# Redesigning a minibinder against a restriction modification specificity protein

The target is a type I restriction modification DNA specificity domain-containing protein from Mycoplasmatota: MERLIKLSKVCDISAGLVLRRKEAQTKSEIIKTYKLITLKSLEDDGWVNSEYLDDYNSFELLDDRYLTKENDILIRLSSPYTAIKVKAEQVGFVIPSLFAIIRLNKKDIDSGYLSFVLNSDTIKKSYFKNAMGITIPVVRMQTIRETQIPMVSTTKQQIISKINDLMIREKRLHQQLTLEKEVYNKELTKRIIKGGNKNAK

The starting minibinder is: MDREEVKEFLEEFIEAAENGDFSEPFKEYVEMIKEALEIMEELGDDDDDDDDLMELLERMLRSYAPVVAELIRQEQER

This is the structural model for those sequences.
């Protein structure tokens, strides 16, 4: 029998920055430029692609609560409600209000395990059923805080976390290998056309 | 291939890959295989109720084998 615990009991949960509140309007107002997490940077498989980060020009130094920290979990507040674990190389990026910020405050929860659980079909369906809005259903922060997380041993959590990481990396690799095959096929096509001209001699 | 045959193939592949100059996607597969094999050793020691996790790992390793075989074939043809 699974023991359940409310997400808010093991994490600090908040919304990201409403970008218009701190956005510099002119170059002279810029105090600092940050990299910004976007929906596109998460688009392909729950992996942050740094090539799709935007620049965010702030007229003040932002509170650290709005910046990514290692092992944070970001939940996309709109469908498909993807959960993403922030890795060490992804620290210091601005988190917009399109995401909930899940920041662990207990030692008995592994962030990789938690991101795995939060990506389950059961939880995503629950968020969709509780979403508000006519055009774009957005899950409420209170619904996220009340999410029930199955608690297993820390050893099992760490193993599941490692397996989840392998699953994400494999999916990304299949995409990369597909793109490399497409580049190779385009080069062969050029050679076939060129060689055909020689053989038509 | 059974579990041990897949493991032996992948271990031979890792040894060969450490001596070669391979693409970045290939190097990432090598790291993933090493990590999966380490997890299997950790699970295999004393946890009978994790048979589903072991099955998942075995399926993942089996999915890596044909990709690895194709990458080796491509490298040998260069």
């Amino acid at each position: 029998m699974e023991r359940l615990i409310k997400l808010s009991k093991v994490c600090d949960i908040s919304a990201g920055l409403v970008l218009r509140r701190k956005e510099a309007q002119t170059k002279s107002e810029i105090i600092k430029t940050y990299k910004l997490i976007t929906l596109k940077s998460l688009e392909d498989d729950g992996w942050v692609n740094s090539e799709y980060l935007d620049d965010y020009n702030s007229f003040e130094l932002l509170d650290d609560r709005y910046l990514t920290k290692e092992n944070d979990i970001l939940i996309r507040l709109s469908s498909p409600y993807t959960a993403i674990k922030v890795k060490a190389e992804q620290v210091g990026f601005v988190i917009p209000s399109l995401f909930a910020i899940i920041r662990l405050n207990k030692k008995d929860i592994d962030s990789g395990y938690l991101s795995f659980v939060l990506n389950s079909d059961t939880i995503k369906k629950s968020y969709f059923k509780n979403a508000m809005g006519i055009t774009i259903p957005v899950v409420r922060m209170q619904t996220i805080r009340e999410t029930q997380i199955p608690m297993v041993s820390t050893t099992k959590q760490q193993i599941i976390s490692k397996i989840n990481d392998l699953m994400i990396r494999e999916k990304r690799l299949h995409q990369q290998l597909t793109l490399e095959k497409e580049v190779y096929n385009k080069e062969l096509t050029k050679r076939i056309i060129k060689g055909g001209n020689k053989n038509a001699k | 291939m059974d579990r041990e045959e897949v493991k032996e193939f992948l271990e031979e592949f890792i040894e060969a890959a450490e001596n070669g100059d391979f693409s970045e996607p290939f190097k990432e597969y090598v790291e993933m295989i090493k990590e999966a094999l380490e997890i299997m050793e950790e699970l295999g020691d004393d946890d009978d109720d994790d048979d589903d996790l072991m099955e998942l790992l075995e399926r993942m390793l089996r999915s890596y084998a044909p990709v690895v075989a194709e990458l080796i074939r491509q490298e040998q043809e260069r």

The binder's second and third helices lie along a helical stretch of the target, where hydrophobic Ile159, Ile163, Leu166 and Leu173 mix with charged Lys156, Lys162, Arg169 and Glu170. Residues numbered up to 78 below are the binder's; higher numbers are the target's.

All structures and outcomes here are computed, with no experiment behind them. Each design is built on, and compared with, the best so far: the incumbent.

## Pro25→Ser/Leu56→Tyr

What is the expected binding outcome of Pro25→Ser/Leu56→Tyr?

Prediction: Probably diminished binding. In the incumbent, Pro25 rests on the target's Leu177 and Leu56 on Ile163. The new design has no reliable pose. Polar serine or bulky tyrosine may suit these hydrophobic contacts poorly.

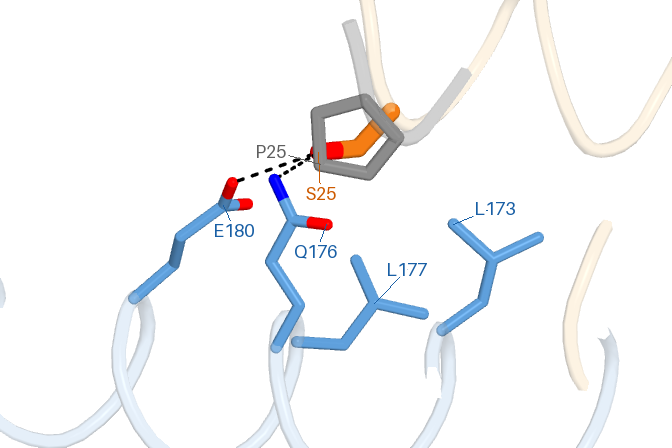
Pro25→Ser near Leu173 and Leu177, with the old side chain gray, the new one orange and target residues blue. These views use one predicted model apiece and draw its polar contacts as dashes; some don't hold up in repeat predictions, and the text doesn't count them.

## Glu42→Arg/Leu53→Arg

Can Glu42→Arg/Leu53→Arg be regarded as beneficial for engaging the target?

Prediction: No, it is detrimental. Glu42 forms a salt bridge with Lys162, and Leu53 lies against Lys156, Ile160 and Ile163. No dependable pose emerges with the arginines, plausibly because they bring positive charge to lysines and hydrophobic surface.

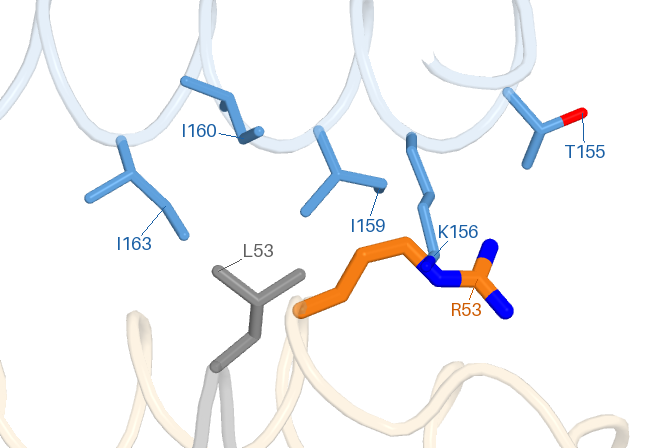
Leu53→Arg with the target's Lys156, Ile159, Ile160 and Ile163.

## Glu28→Leu/Tyr64→Asn

How does Glu28→Leu/Tyr64→Asn affect the thermodynamic favourability of binding?

Prediction: It is essentially unaffected. Leu28 keeps the contact with Leu173 but gives up the salt bridge to Arg169. Asn64 replaces tyrosine's packing against Glu170 with hydrogen bonds to Glu170 and His174. Gains and losses may cancel, and the incumbent stays.

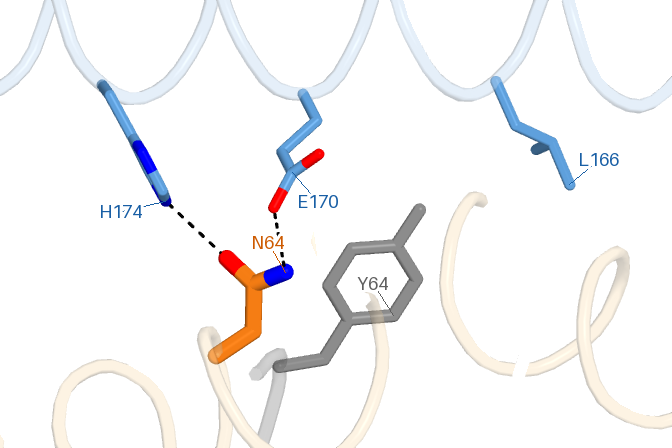
Tyr64→Asn with the target's Leu166, Glu170 and His174.

## Leu57→Ala/Gln74→Phe

Does the Leu57→Ala/Gln74→Phe design hold the target more tightly?

Prediction: Seemingly yes. Ala57 only grazes Ile163, where leucine packed. However, Gln74 had no lasting contact, whereas Phe74 lies against Leu177, Glu180 and Lys181. Glu70 also gains a salt bridge to Lys181. The ring probably helps by covering leucine and the carbon stems of the charged residues, extending the interface. Both mutations carry forward.

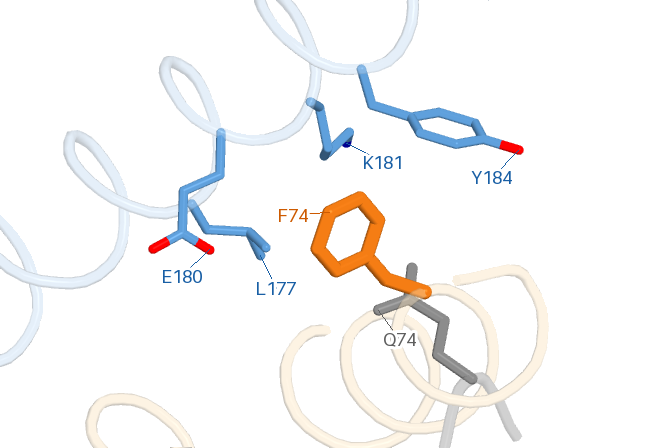
Gln74→Phe with the target's Leu177, Glu180, Lys181 and Tyr184.

## Met60→Gln/Pro66→Asp

Would the Met60→Gln/Pro66→Asp design bind less well than the incumbent?

Prediction: Yes, less well. Met60 packs against Ile163 and Leu166. Gln60 leaves Ile163, touches Leu166 and Met167, and hydrogen-bonds to Glu170, while Tyr29 loses its hold on Glu170. Position 66 has no stable target contact either way, so neither mutation is clearly responsible.

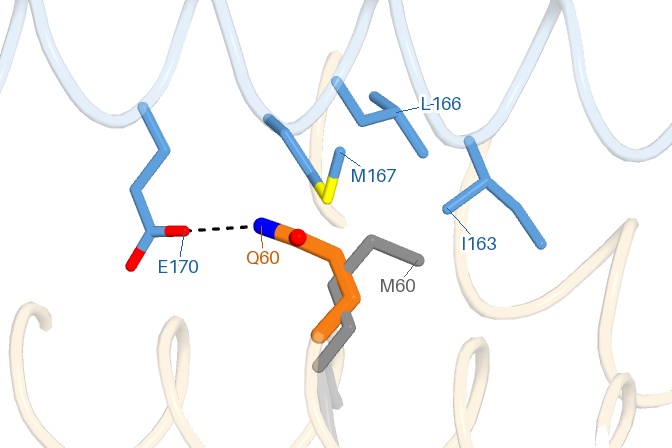
Met60→Gln with the target's Ile163, Leu166, Met167 and Glu170.

## Glu31→Arg/Leu53→Ala

What binding outcome is expected from Glu31→Arg/Leu53→Ala?

Prediction: Probably greatly diminished binding. Glu31 only brushes Arg169, but Leu53 covers Lys156, Ile159 and Ile160. The new design cannot be placed with confidence. Both replacements of Leu53 accompany losses, suggesting a need for hydrophobic bulk, although Arg31 could also repel Arg169.

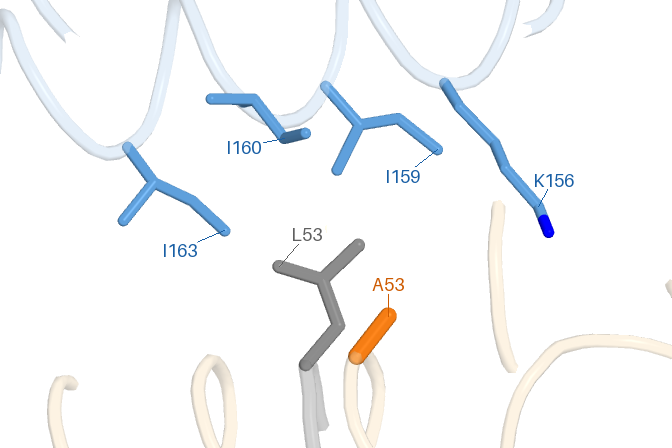
Leu53→Ala with the target's Lys156, Ile159, Ile160 and Ile163.

## Tyr29→Leu/Met32→Gln

Can Tyr29→Leu/Met32→Gln be considered helpful for engaging the target?

Prediction: Yes, it is beneficial. Leu29 stays on Leu173 but drops tyrosine's contacts with Glu170, which Met60 and Val67 now touch. Gln32 retains methionine's packing against Leu166 and Arg169 and adds hydrogen bonds to the backbone of Arg169 and Glu170. A long neutral amide may suit this mixed surface. This becomes the incumbent.

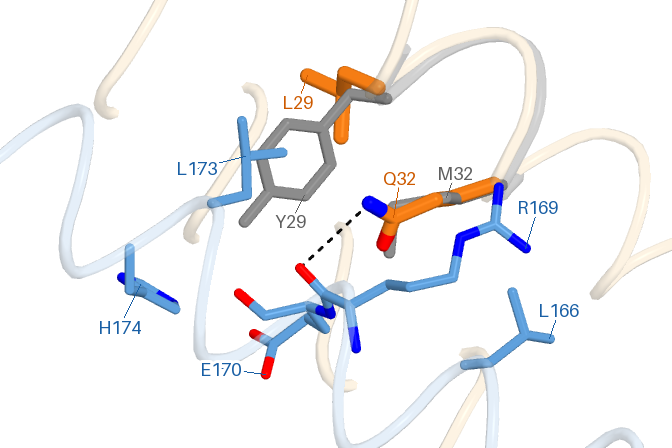
Met32→Gln and Tyr29→Leu with the target's Leu166, Arg169, Glu170 and Leu173.

## Leu43→Lys/Asp50→Glu

What does Leu43→Lys/Asp50→Glu do to the favourability of binding?

Prediction: It goes down sharply. The incumbent's Leu43 sits on Ile159, and Asp50, in a loop, pairs with Lys156. The new pose is too uncertain to read. Since Glu50 conserves the charge, placing lysine against hydrophobic Ile159 is the likelier cause.

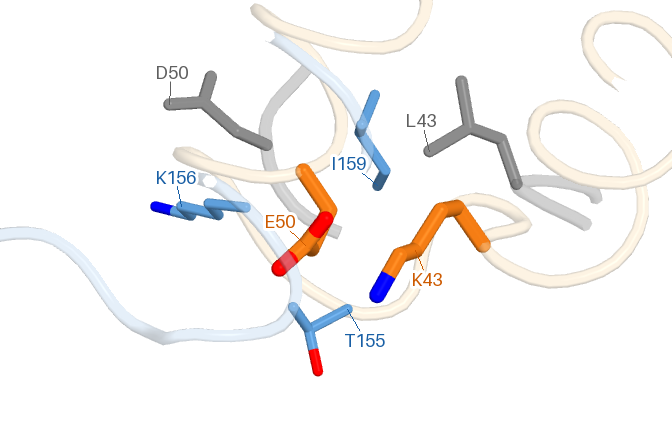
Leu43→Lys and Asp50→Glu with the target's Thr155, Lys156 and Ile159.

## Glu42→Asn/Leu71→Tyr

Does the Glu42→Asn/Leu71→Tyr design grip the target more tightly?

Prediction: Seemingly not; its grip stays similar. Asn42 forfeits the salt bridge to Lys162. Tyr71 packs against Leu177, which leucine hardly reached, and hydrogen-bonds to the backbone of Leu173. The changes may offset each other, and neither is kept.

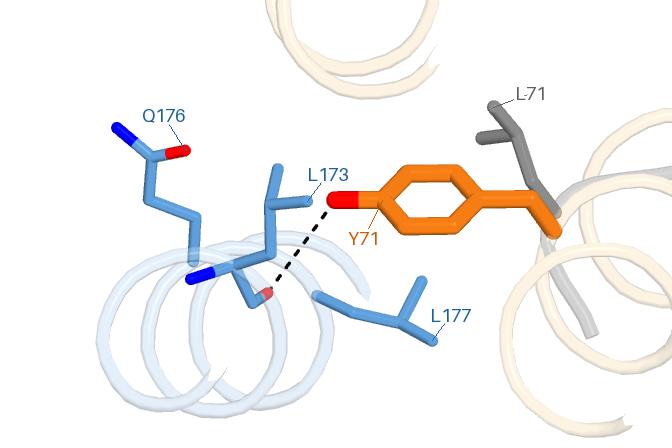
Leu71→Tyr with the target's Leu173, Gln176 and Leu177.

## Leu29→Tyr/Asp48→Glu

Would the Leu29→Tyr/Asp48→Glu design bind less well than the incumbent?

Prediction: No, it would bind better. The restored Tyr29 touches Leu173, as leucine did, and neither residue at 48 makes a steady contact here. Elsewhere, packing grows at Leu173, Ile163 and Phe116, but Gln32's backbone bonds and Glu28's salt bridge disappear. These contacts do not clearly explain the gain. Both mutations are kept.

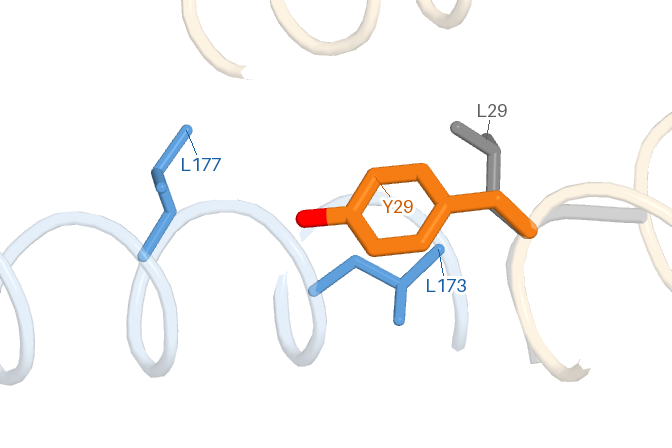
Leu29→Tyr with the target's Leu173 and Leu177.

## Glu35→Ser/Met60→Gln

What is the expected effect of Glu35→Ser/Met60→Gln on binding?

Prediction: Probably much weaker binding. Ser35 still touches Leu166 and escapes the like charge of Asp165, but loses the salt bridge to Arg169, which Glu31 takes up. Gln60 again trades Ile163 for a hydrogen bond to Glu170, and Ala57 leaves Ile163 too. Either mutation could contribute.

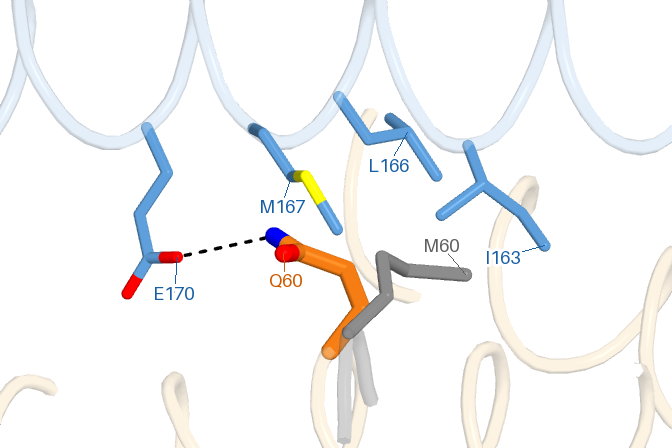
Met60→Gln with the target's Ile163, Leu166, Met167 and Glu170.

## Met60→Gln/Val67→Leu

Can Met60→Gln/Val67→Leu be regarded as beneficial for target engagement?

Prediction: Yes, it is beneficial. Gln60 makes the same trade, while Leu67 reaches Leu173 as well as His174, valine's only partner. Glu28's salt bridge and Gln32's backbone bonds return. Gln60 has the same contacts in losing and winning designs, so the accompanying mutation probably matters; here, the longer leucine may fill the interface better. This is the new incumbent.

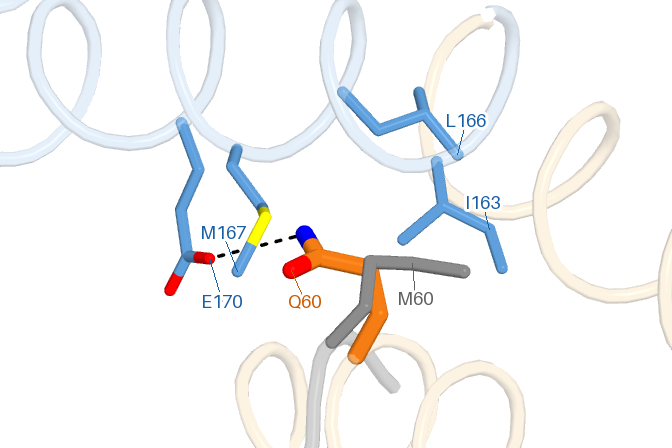
Met60→Gln beside the target's Ile163, Leu166, Met167 and Glu170.

## Gln32→Lys/Glu35→Thr

How is the favourability of binding affected by Gln32→Lys/Glu35→Thr?

Prediction: It goes down. Lys32 loses glutamine's backbone bonds and its packing on Leu166 and Leu173. It pairs with Glu89 but sits near the like charge of Arg169. Thr35 makes no lasting contact, and the binder shifts, leaving Arg169 without its bridges to positions 28 and 35. The added positive charge and lost acid may both hurt.

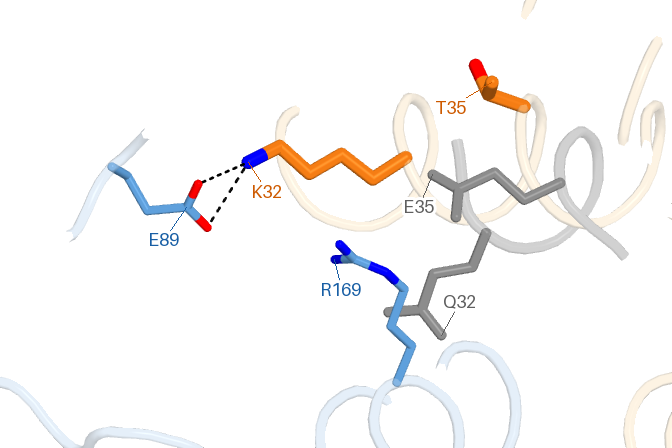
Gln32→Lys and Glu35→Thr with the target's Glu89 and Arg169, the old binder laid onto the new pose.

## Gln32→Glu/Leu56→Ile

Does the Gln32→Glu/Leu56→Ile design hold on more tightly?

Prediction: Seemingly not; its grip loosens. Ile56 stays on Ile163. Glu32 forms salt bridges with Arg169 and Arg172, but gives up the backbone bonds and Leu166, while Glu28 loses its own bridge as the pose moves. Unlike glutamine, charged glutamate cannot donate a hydrogen bond, which may outweigh its new partners.

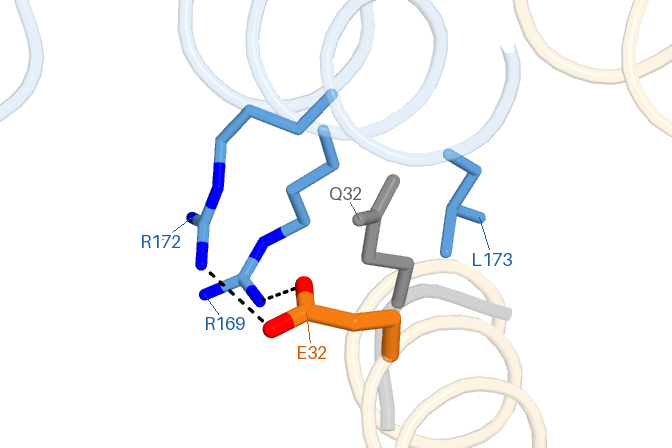
Gln32→Glu with the target's Arg169, Arg172 and Leu173, the old binder laid onto the new pose.

## Glu35→Ser/Glu41→Leu

Would the Glu35→Ser/Glu41→Leu design bind less well than the incumbent?

Prediction: Yes, less well. Position 41 has no steady target contact before or after. Ser35 loses both Leu166 and Arg169, and the binder shifts, with Glu28 also leaving Arg169. This suggests that Glu35 helps hold the helix in place.

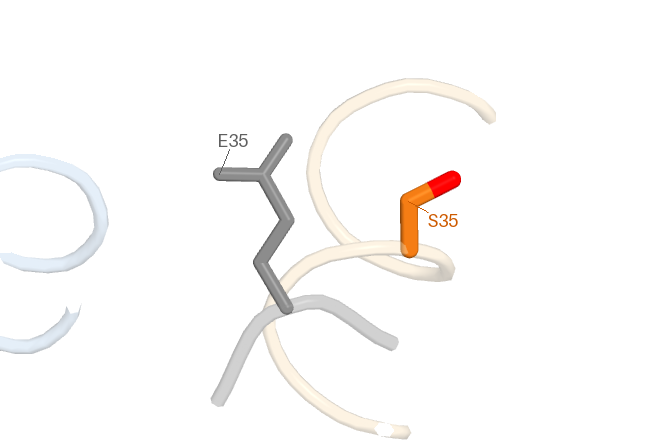
Glu35→Ser, with the old binder laid onto the new pose and no target residue close enough to draw.

## Tyr29→Ile/Glu35→Arg

What binding outcome is expected from Tyr29→Ile/Glu35→Arg?

Prediction: Probably diminished binding. Ile29 keeps tyrosine's contact with Leu173, though Gln32 loses its own. Arg35 still packs against Leu166, but cannot pair with Arg169, which Glu31 bridges instead. Losing the acid at 35 is again a plausible cause.

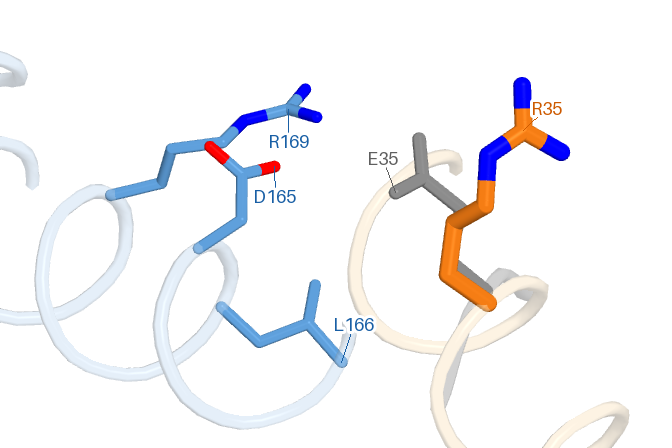
Glu35→Arg with the target's Asp165, Leu166 and Arg169.

## What this target wants

The best design carries Met32→Gln/Asp48→Glu/Leu57→Ala/Met60→Gln/Val67→Leu/Gln74→Phe: MDREEVKEFLEEFIEAAENGDFSEPFKEYVEQIKEALEIMEELGDDDEDDDDLMELAERQLRSYAPLVAELIRFEQER

It is predicted to bind far better than the start, with a confidently modelled interface. In that model, Glu48 hydrogen-bonds to Ser153, while Phe74 and Arg78 both reach Tyr184.

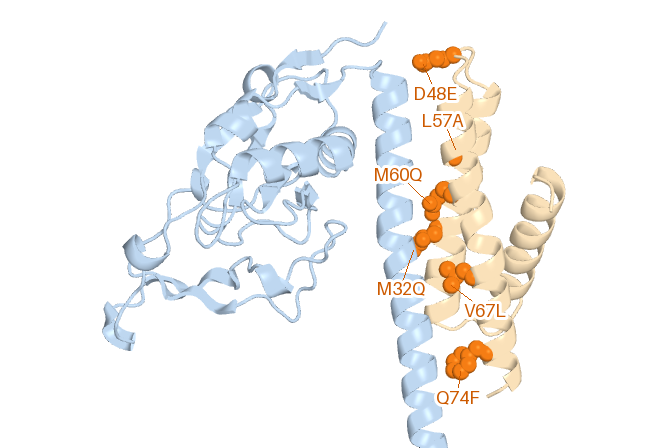
The final complex, with the target pale blue, the binder pale orange and side chains that differ from the start as orange spheres.

Because mutations come in pairs, individual roles remain inferences. The predictions favor hydrophobic binder side chains along the target helix: Leu43 and Leu53 at Ile159, Ile39 and Leu56 at Ile163, Tyr29 and Leu67 at Leu173, and aromatic Phe74 near Lys181 and Tyr184.

In the middle, they favor neutral Gln32, which both packs and bonds to the target backbone, and acidic Glu35 facing Arg169. Gln60 at Glu170 is favored only alongside Leu67. Acids also meet the target's lysines, though the bridges from Glu42 to Lys162 and from Glu28 to Arg169 appear expendable when other contacts compensate.

The predictions argue against positive charge at 43 or 53, shrinking Leu53, either charge at 32, and replacing Glu35, despite its nearness to Asp165.